Substitutions in a minibinder designed against a probable branched-chain-amino-acid aminotransferase from Alphaproteobacteria

Target sequence: MAVVTYFKGDWHDGAPLVQSSMAQSFMHGSTVFDGARAFDGCVPDLDRHISRLINSADVMGLRSPFTVQEITNLAIEGIRKFPAGSELYIRPALFAEGGFLIPDPDDVCFVMVIFEAPMPKPDGFSVCLSSYRRPNPDMAPTEAKAACLYPASSLAIAEANKKGFENAIMRDGADNVVEFASSNLWLVKDGEVVTPAHNHTFLNGITRQRVISLLGDAGIEVRQRNIKYSEVIAADEVFSTGNLGKVLPVTRVGDHHFQVGPVCSKAREVYFSYAACSRV

Starting binder: SRSDAEELRRAFEEVQRRHGMRLSERQRREVDALIEAVADGDDDAATRALFRLQMAGMSPENFIYLLAVLAEHGDANVVSRFLLQMPDS

This is the structural model for those sequences.
């Protein structure tokens, strides 16, 4: 069993069809989604990921047919369909069937896919600077994790892959570095731990928020400020936060190479210690 | 290892039979390239083969089944690094 899907009261092996050809979200891109991670019997911050899903739906004019608690219970039920200790990605989504240009908030469907996804080793990945930008919050609904925001990220990753890099650094319209195409960005320079200030052009990731808090509890202050690309390539460490791999080092930015560093390693240590306290 | 690569090929063939997958010639070439890269321990070549397979028209469900096999019988870290492209902030 590699993938299960919950839809309309049933669990399916695999990926059933869930959306009509005239579904409002299919036609106009109003689908929202989130992600959570299961590993070693732990599902850290599952409730926060589900709460963010509901908030994303609200931003996009969708009313969730389920509460946070109901979706959380469904996620736990689905996780238990896999062998104990399985490494899983939990991907809930909400989409509208009804409406036209504007979604009908009362005709919203819930779907959740859970699939096997191994935890990455912390040995690093490569990025390059993208020509694609994150939109300002008055250009697109950047506070939602909405499907309609991800074509630019997809194009940024495709651009990077053609150049031989795994992911991309994205900037806002004012040339500030804001995140990687699919995860939040961090750097360390001269003992200072820095992550871009949340200027509402990118998601304030659940893992990013958790790591800021955990490093603070460990006596490590995180500076949240604007960052230019020149600072990234001059950093002592570069690392990411995200749902799939939690805290991961970056070892190459363009032609610049980085070692896995002690701040990234400490962030991983405190994060996985925190995660071990979560319950399924 | 080469014995791990042979096990990987057998596992890919089994999952294809189990799920009724019919691979195109392009898809078969990329699966073969992936197996060879795993046998050689060449993570970059394995990753490139996965990206080409992604573009070769395989359904997302079938792709997930093949990634699960790669993780179990081949190179789990290549799968994980490939999945980092997911919207994950």
């Amino acid at each position: 069993m590699a993938v299960v899907t919950y839809f309309k009261g049933d669990w399916h092996d695999g990926a059933p069809l869930v959306q009509s050809s005239m579904a409002q979200s299919f036609m106009h891109g109003s689908t929202v989604f989130d992600g959570a991670r299961a590993f070693d019997g732990c599902v850290p911050d599952l409730d926060r990921h589900i709460s963010r899903l509901i908030n994303s739906a609200d931003v996009m004019g969708l009313r969730s047919p389920f509460t946070v608690q109901e979706i959380t219970n469904l996620a736990i039920e689905g996780i238990r369909k896999f062998p104990a200790g399985s490494e899983l990605y939990i991907r809930p989504a909400l989409f509208a069937e009804g409406g036209f240009l504007i979604p009908d908030p009362d005709d919203v469907c819930f779907v959740m896919v859970i699939f096997e996804a191994p935890m990455p080793k912390p040995d690093g990945f490569s990025v390059c600077l993208s020509s694609y930008r994150r939109p300002n919050p008055d250009m697109a609904p950047t506070e939602a994790k909405a499907a309609c925001l991800y074509p630019a990220s997809s194009l940024a990753i495709a651009e990077a892959n053609k150049k031989g890099f795994e992911n991309a650094i994205m900037r806002d319209g004012a040339d500030n570095v804001v995140e990687f195409a699919s995860s939040n960005l961090w750097l360390v320079k001269d003992g200072e731990v820095v992550t871009p200030a949340h200027n509402h052009t990118f998601l304030n990731g659940i893992t990013r928020q958790r790591v800021i808090s955990l490093l603070g509890d460990a006596g490590i202050e995180v500076r949240q400020r604007n960052i230019k690309y020149s600072e990234v390539i001059a950093a002592d460490e570069v690392f990411s936060t995200g749902n799939l791999g939690k805290v991961l080092p970056v070892t190459r930015v363009g032609d610049h190479h980085f070692q896995v560093g002690p701040v990234c390693s400490k962030a991983r240590e405190v994060y996985f210690s925190y995660a071990a306290c979560s319950r399924v | 290892s080469r014995s791990d690569a042979e096990e990987l090929r057998r596992a890919f063939e089994e999952v294809q039979r189990r799920h009724g997958m019919r691979l195109s010639e392009r898809q078969r070439r990329e699966v073969d390239a992936l197996i060879e890269a795993v046998a050689d321990g060449d993570d970059d070549a394995a990753t490139r083969a996965l990206f080409r397979l992604q573009m070769a028209g395989m359904s997302p469900e079938n792709f997930i089944y093949l990634l699960a096999v790669l993780a179990e019988h081949g190179d789990a870290n290549v799968v994980s690094r490939f999945l980092l492209q997911m919207p994950d902030s």

All structures and binding outcomes described here were computed, and none was measured.

The first mutant changed glutamine 85 to asparagine in the binder's fifth helix, where Gln85 lay against target Ile157. It ranked worse than the starting design, which remained the running best. Asn85 still touched Ile157, so the contacts left the loss unexplained.

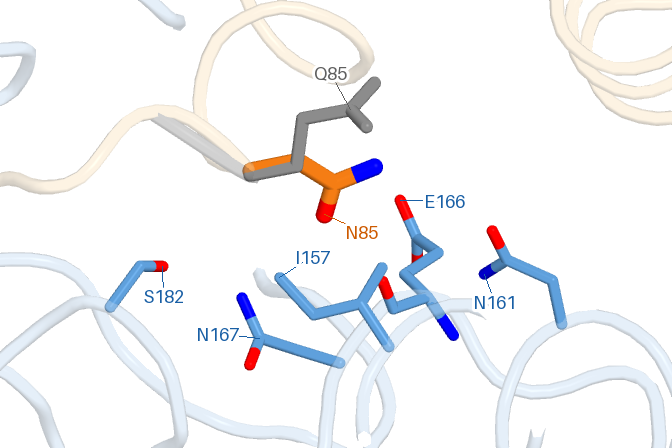
Glutamine 85 to asparagine near target Ile157 and Asn161, with the old side chain gray, the new one orange and target residues blue. Here and below, any dashes link polar atoms that lie close in one sampled model; the text counts only contacts that most of the models share.

The second mutant combined asparagine 77 to tyrosine, arginine 81 to tyrosine and aspartate 88 to glutamate. Asn77 had hydrogen-bonded to target Asp123 and the Lys121 backbone, Arg81 had paired with Glu166, and Asp88, in the binder's tail, had bonded to target Tyr89, Ser182, Asn243 and Leu244. Predicted affinity was far lower. No reliable binding arrangement emerged, perhaps because several polar anchors were disturbed together.

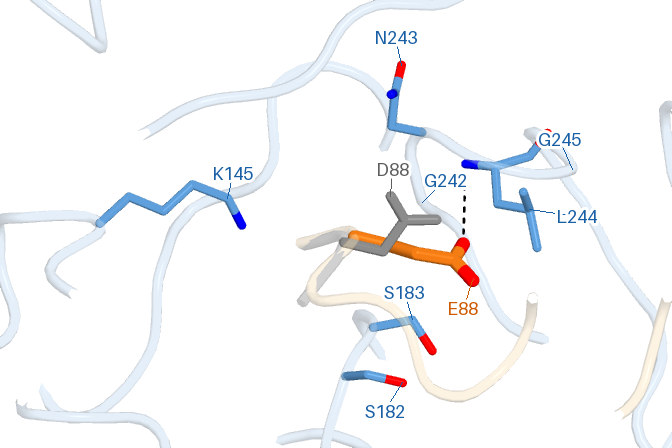
Aspartate 88 to glutamate, with target Ser182, Asn243 and Leu244.

Proline 87 to leucine altered a tail residue that rested on target Phe33 and Tyr150, with a backbone hydrogen bond to Lys145. It was predicted to diminish binding. Leu87 kept these contacts and reached target Ser182, but binder Asp88 lost a bond to the Asn243 backbone. Proline's rigid ring may have helped shape the tail.

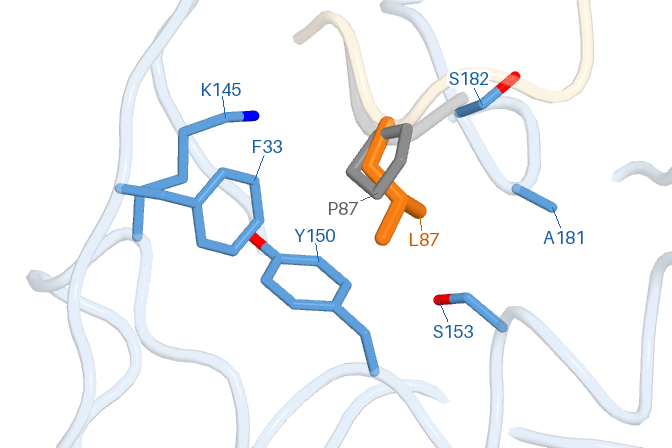
Proline 87 to leucine, with target Phe33, Tyr150 and Ser182.

Asparagine 77 to isoleucine replaced the fifth-helix amide that bonded to target Lys121 and Asp123. The result was a predicted loss. Ile77 still touched Lys121, but its hydrocarbon side chain could not form those hydrogen bonds, which probably explained the decline.

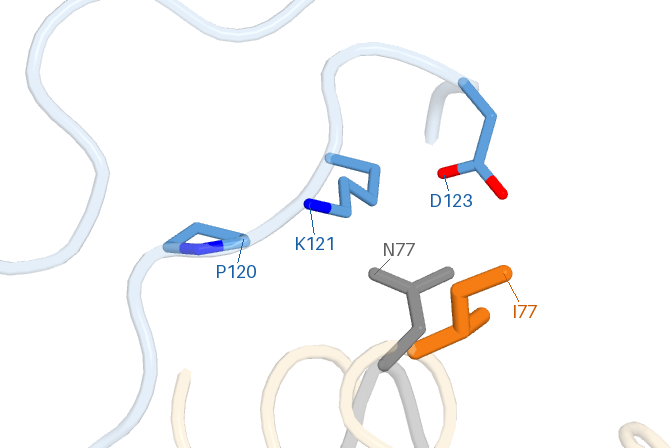
Asparagine 77 to isoleucine, with target Lys121 and Asp123.

Asparagine 77 to glutamine lengthened the same partner of Lys121 and Asp123. This was predicted to be tolerated, leaving the running best unchanged. Gln77 preserved the hydrogen bonds and also touched target Pro120, suggesting that the amide mattered more than its exact reach.

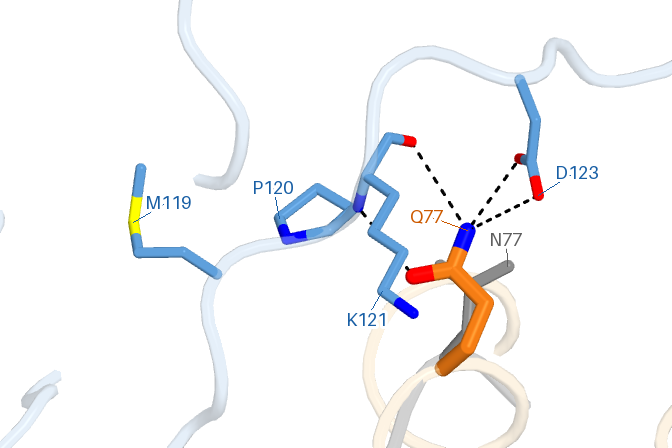
Asparagine 77 to glutamine, with target Pro120, Lys121 and Asp123.

The next mutant joined alanine 39 to serine, at a second-helix site without steady target contact, with asparagine 77 to glutamine and proline 87 to leucine, at the Lys121 and Phe33 contacts respectively. It ranked worse. Ser39 stayed off the interface, Gln77 kept its bonds and Leu87 again reached target Ser182. Given the single mutants, the leucine was the likeliest cause.

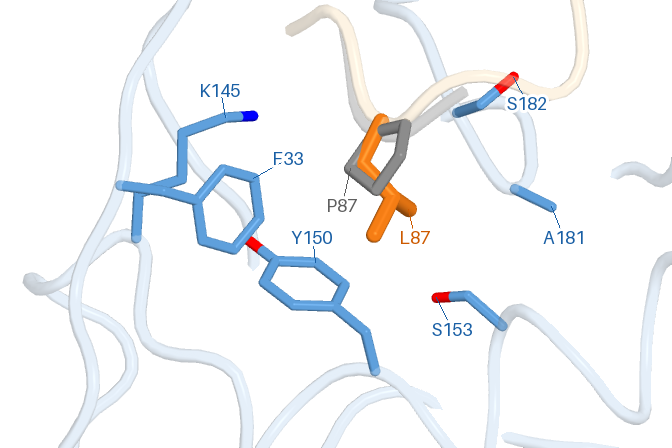
Proline 87 to leucine, with target Phe33, Lys145 and Tyr150.

Serine 80 to glutamine enlarged a fifth-helix residue lying against target Pro118 and Pro120. It was predicted to be damaging. Gln80 bonded to the target backbone at Met119 and Lys121, while binder Asn77 lost its hold on Lys121 and Asp123. The longer side chain appeared to displace its neighbor.

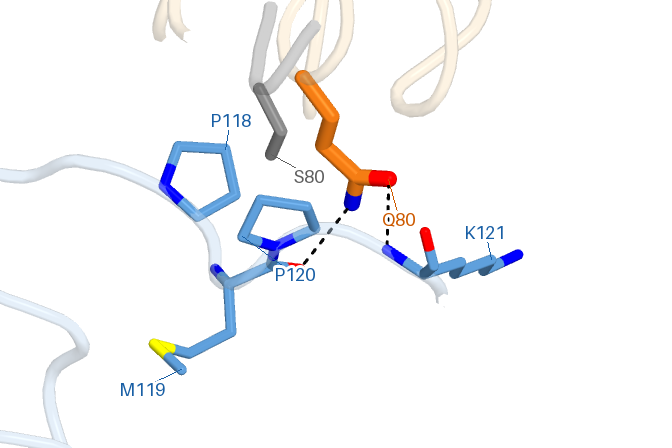
Serine 80 to glutamine, with target Pro118, Met119, Pro120 and Lys121.

Arginine 81 to lysine exchanged the fifth-helix residue that formed a salt bridge with target Glu166. Predicted affinity was about the same, and the substitution was not adopted. Lys81 kept that bridge, added one to Asp123, and contacted Gly124 and Phe125. Either positive side chain seemed to suit this acidic patch.

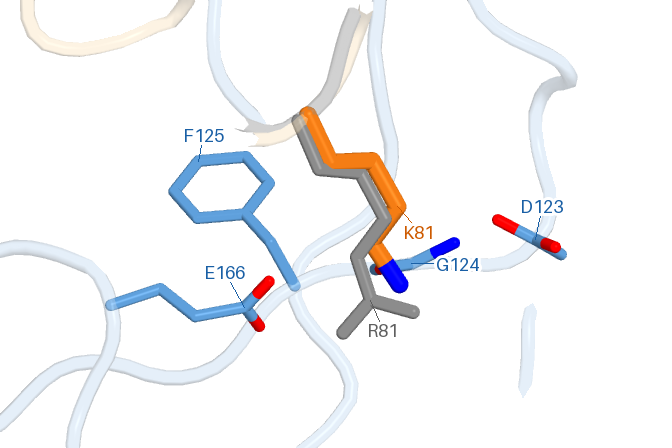
Arginine 81 to lysine, with target Asp123, Phe125 and Glu166.

Phenylalanine 51 to arginine, methionine 86 to valine and serine 89 to histidine were tried together. Phe51, in the third helix, had touched target Asn161. In the tail, Met86 had lain against target Tyr89 and Phe115, and Ser89 had bonded to Arg52, Glu179 and Ser182. The mutant ranked worse. Arg51 hydrogen-bonded to Asn161, and His89 packed against Glu179, Ser182, Ser183 and Leu203, but Val86 no longer reached Phe115. That lost hydrophobic contact may have contributed, although no substitution was isolated.

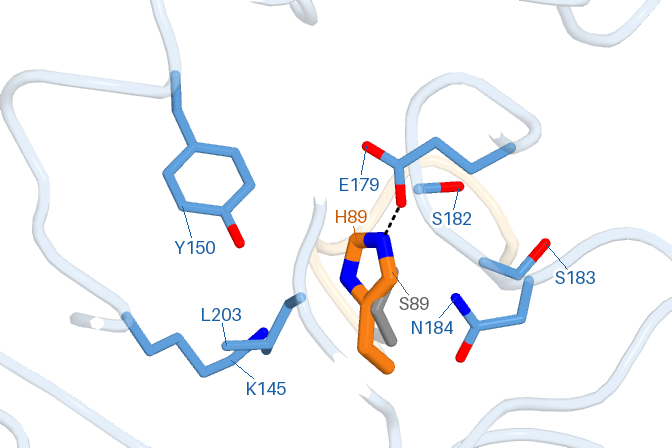
Serine 89 to histidine, with target Glu179, Ser182, Ser183 and Leu203.

Another mutant carried tyrosine 65 to arginine, leucine 83 to serine and proline 87 to valine. Tyr65, in the fourth helix, had covered target Ala2 and Val3, Leu83 had met Ala117 and Leu244, and Pro87 had met Phe33 and Tyr150. The combination was predicted to diminish binding. Arg65 paired with target Asp13 but left Val3, Ser83 only grazed the target, and Val87 shifted to Leu244. New salt bridges, including one from binder Asp88 to Lys145, apparently did not offset the lost nonpolar packing.

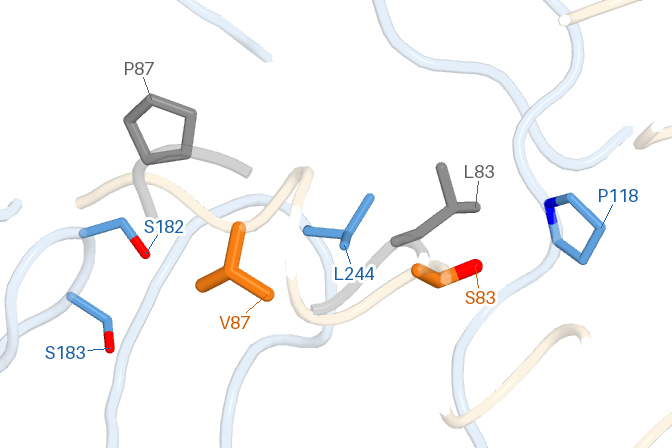
Proline 87 to valine and leucine 83 to serine, with the old binder overlaid on the new pose near target Pro118, Ser182 and Leu244.

Phenylalanine 51 to isoleucine, glutamate 61 to histidine and aspartate 88 to glutamate followed. Phe51 had touched target Asn161, Glu61 in the fourth helix had touched Gly14 and Ala15, and Asp88 had bonded around Asn243. Predicted affinity was lower. Ile51 retained Asn161, His61 kept only Ala15, and Glu88 preserved the hydrogen bonds, so the contacts offered no clear cause.

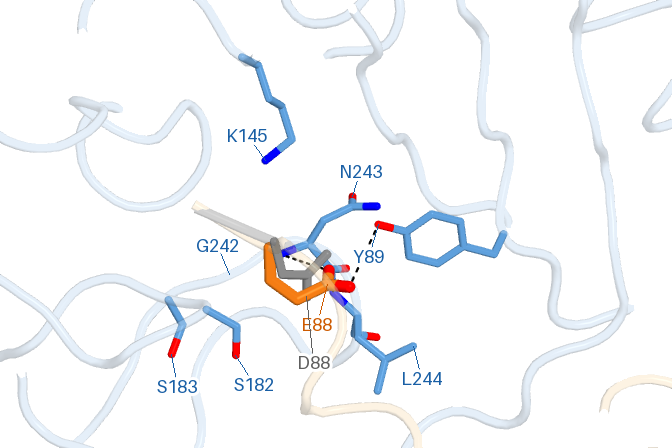
Aspartate 88 to glutamate, with target Tyr89, Ser182, Asn243 and Leu244.

Histidine 19 to arginine changed a first-helix residue with no steady target contact. It was predicted to be advantageous and became the running best. Arg19 only brushed target Asp13, while binder Tyr65 gained a hydrogen bond to that residue and Ser89 gained one to the Ser183 backbone. A long, positive side chain plausibly complemented the aspartate.

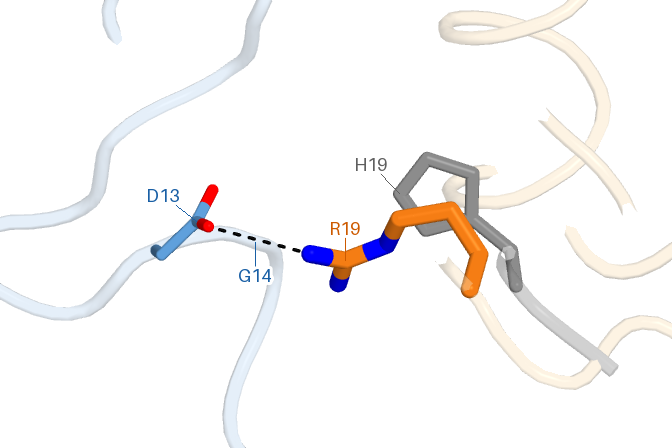
Histidine 19 to arginine, with target Asp13 and Gly14.

On this background came valine 79 to alanine, serine 80 to alanine and serine 89 to histidine. Val79 had rested on target Pro118, Ser80 on Pro118 and Pro120, and Ser89 had contacted Arg52, Glu179, Ser182, Ser183 and Leu203. The mutant ranked better, and all three substitutions were carried forward. Ala79 scarcely met Pro118, while Ala80 kept both prolines. His89 retained the bonds to Arg52 and Glu179, trading those to the serines for broader packing. Alanine's helix preference and histidine's larger surface may have helped, but credit could not be divided, and His89 had also appeared in a predicted loss.

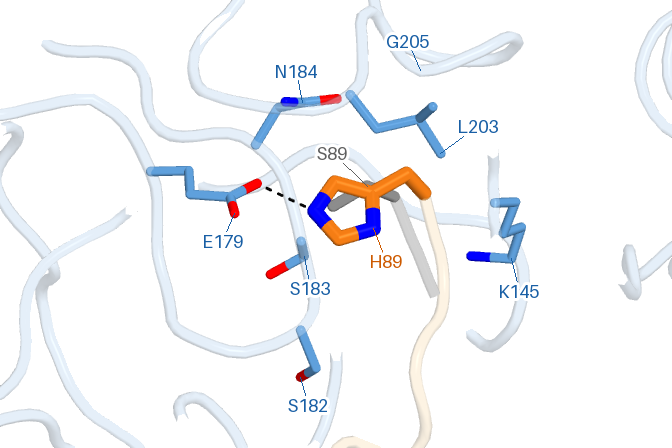
Serine 89 to histidine, with target Glu179, Ser183 and Leu203.

Phenylalanine 51 to methionine, leucine 84 to tryptophan and glutamine 85 to leucine were then combined. Phe51 had touched target Asn161, Leu84 in the fifth helix had sat among Phe125, Leu244 and Leu248, and Gln85 had touched Ile157. A large predicted loss followed. Met51 added Glu166 and Leu85 kept Ile157, but Trp84 lost Leu244, and binder Tyr65 lost its bond to Asp13. Tryptophan may have been too bulky for its hydrophobic site, though it was not tested alone.

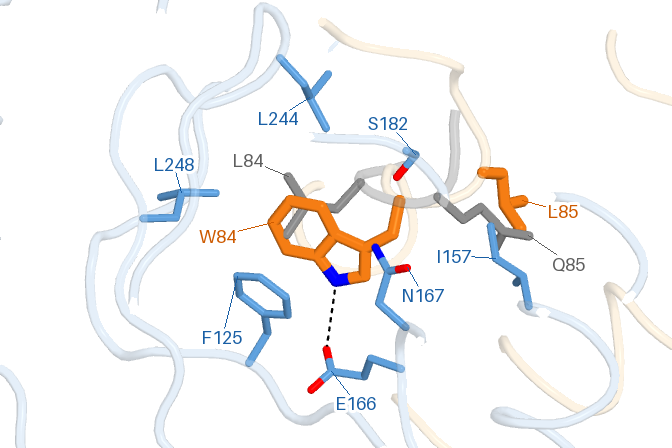
Leucine 84 to tryptophan and glutamine 85 to leucine, with target Phe125, Ile157, Leu244 and Leu248.

Proline 60 to phenylalanine altered a fourth-helix position that made no lasting target contact. It was predicted to boost binding and joined the running best. Phe60 packed against target Phe115, binder Phe51 extended to Phe165 and Glu166, and binder Gln54 bonded to Asn161. The aromatic pairing and these additions probably outweighed the lost contacts of binder Glu61 with Gly14 and Tyr65 with Asp13.

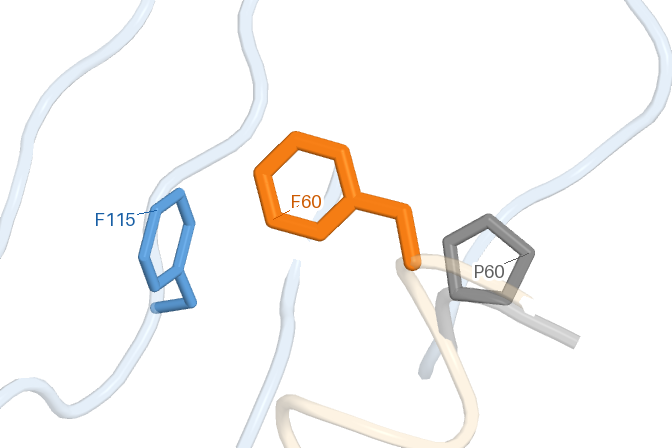
Proline 60 to phenylalanine, with target Phe115.

A further mutant combined histidine 73 to alanine, glutamine 85 to asparagine and proline 87 to leucine. His73, in the fourth helix, had lacked steady contact, whereas Gln85 had met target Ile157 and Pro87 had met Phe33, Tyr150 and Lys145. It ranked worse. Ala73 stayed clear of the target, Asn85 moved to Glu166, and Leu87 took over target Tyr89 and Phe115 from binder Met86. This rearrangement of the tail may have been costly, and both Asn85 and Leu87 had been predicted losses individually.

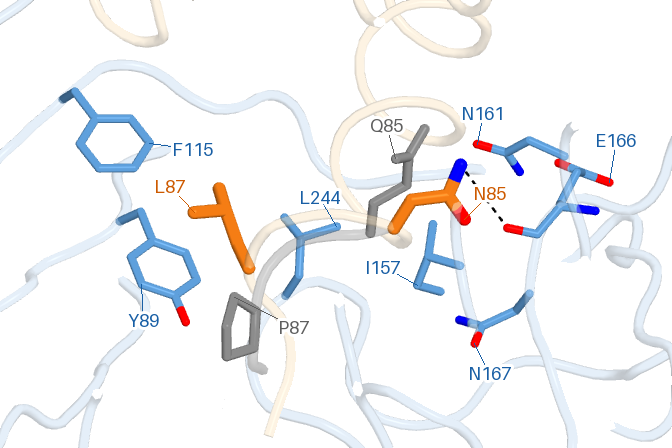
Proline 87 to leucine and glutamine 85 to asparagine, with the old binder overlaid on the new pose near target Tyr89, Phe115, Ile157 and Glu166.

The overall best design carried Arg19, Phe60, Ala79, Ala80 and His89. It ranked far better than the start, and its interface was predicted with confidence, including a salt bridge from binder Arg19 to target Asp13.

Final binder: SRSDAEELRRAFEEVQRRRGMRLSERQRREVDALIEAVADGDDDAATRALFRLQMAGMSFENFIYLLAVLAEHGDANVAARFLLQMPDH

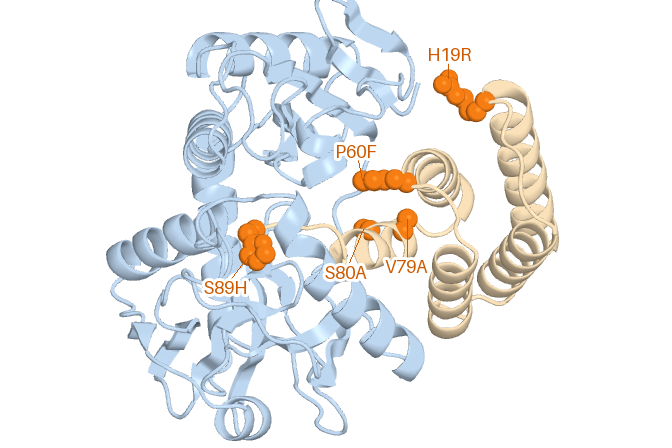
The final complex, with the target pale blue, the binder pale orange and side chains that differ from the start as orange spheres.

The predictions favored an interface carried mainly by the binder's fifth helix and tail. They favored an amide at position 77 for target Lys121 and Asp123, a small residue at 80 against Pro118 and Pro120, a positive charge at 81 for Glu166, glutamine at 85 beside Ile157, and proline at 87 against Phe33 and Tyr150. Farther out, they favored arginine at 19 near target Asp13 and phenylalanine at 60 against Phe115. Evidence from combined substitutions alone supported keeping leucines at 83 and 84 against target Leu244, methionine at 86 against Tyr89 and Phe115, and aspartate at 88 near Asn243, along with alanine at 79 and histidine at 89. The predictions disfavored isoleucine at 77, glutamine at 80, asparagine at 85, leucine at 87 and, less certainly, tryptophan at 84. New hydrogen bonds or salt bridges brought no predicted gain when they came at the expense of these anchors.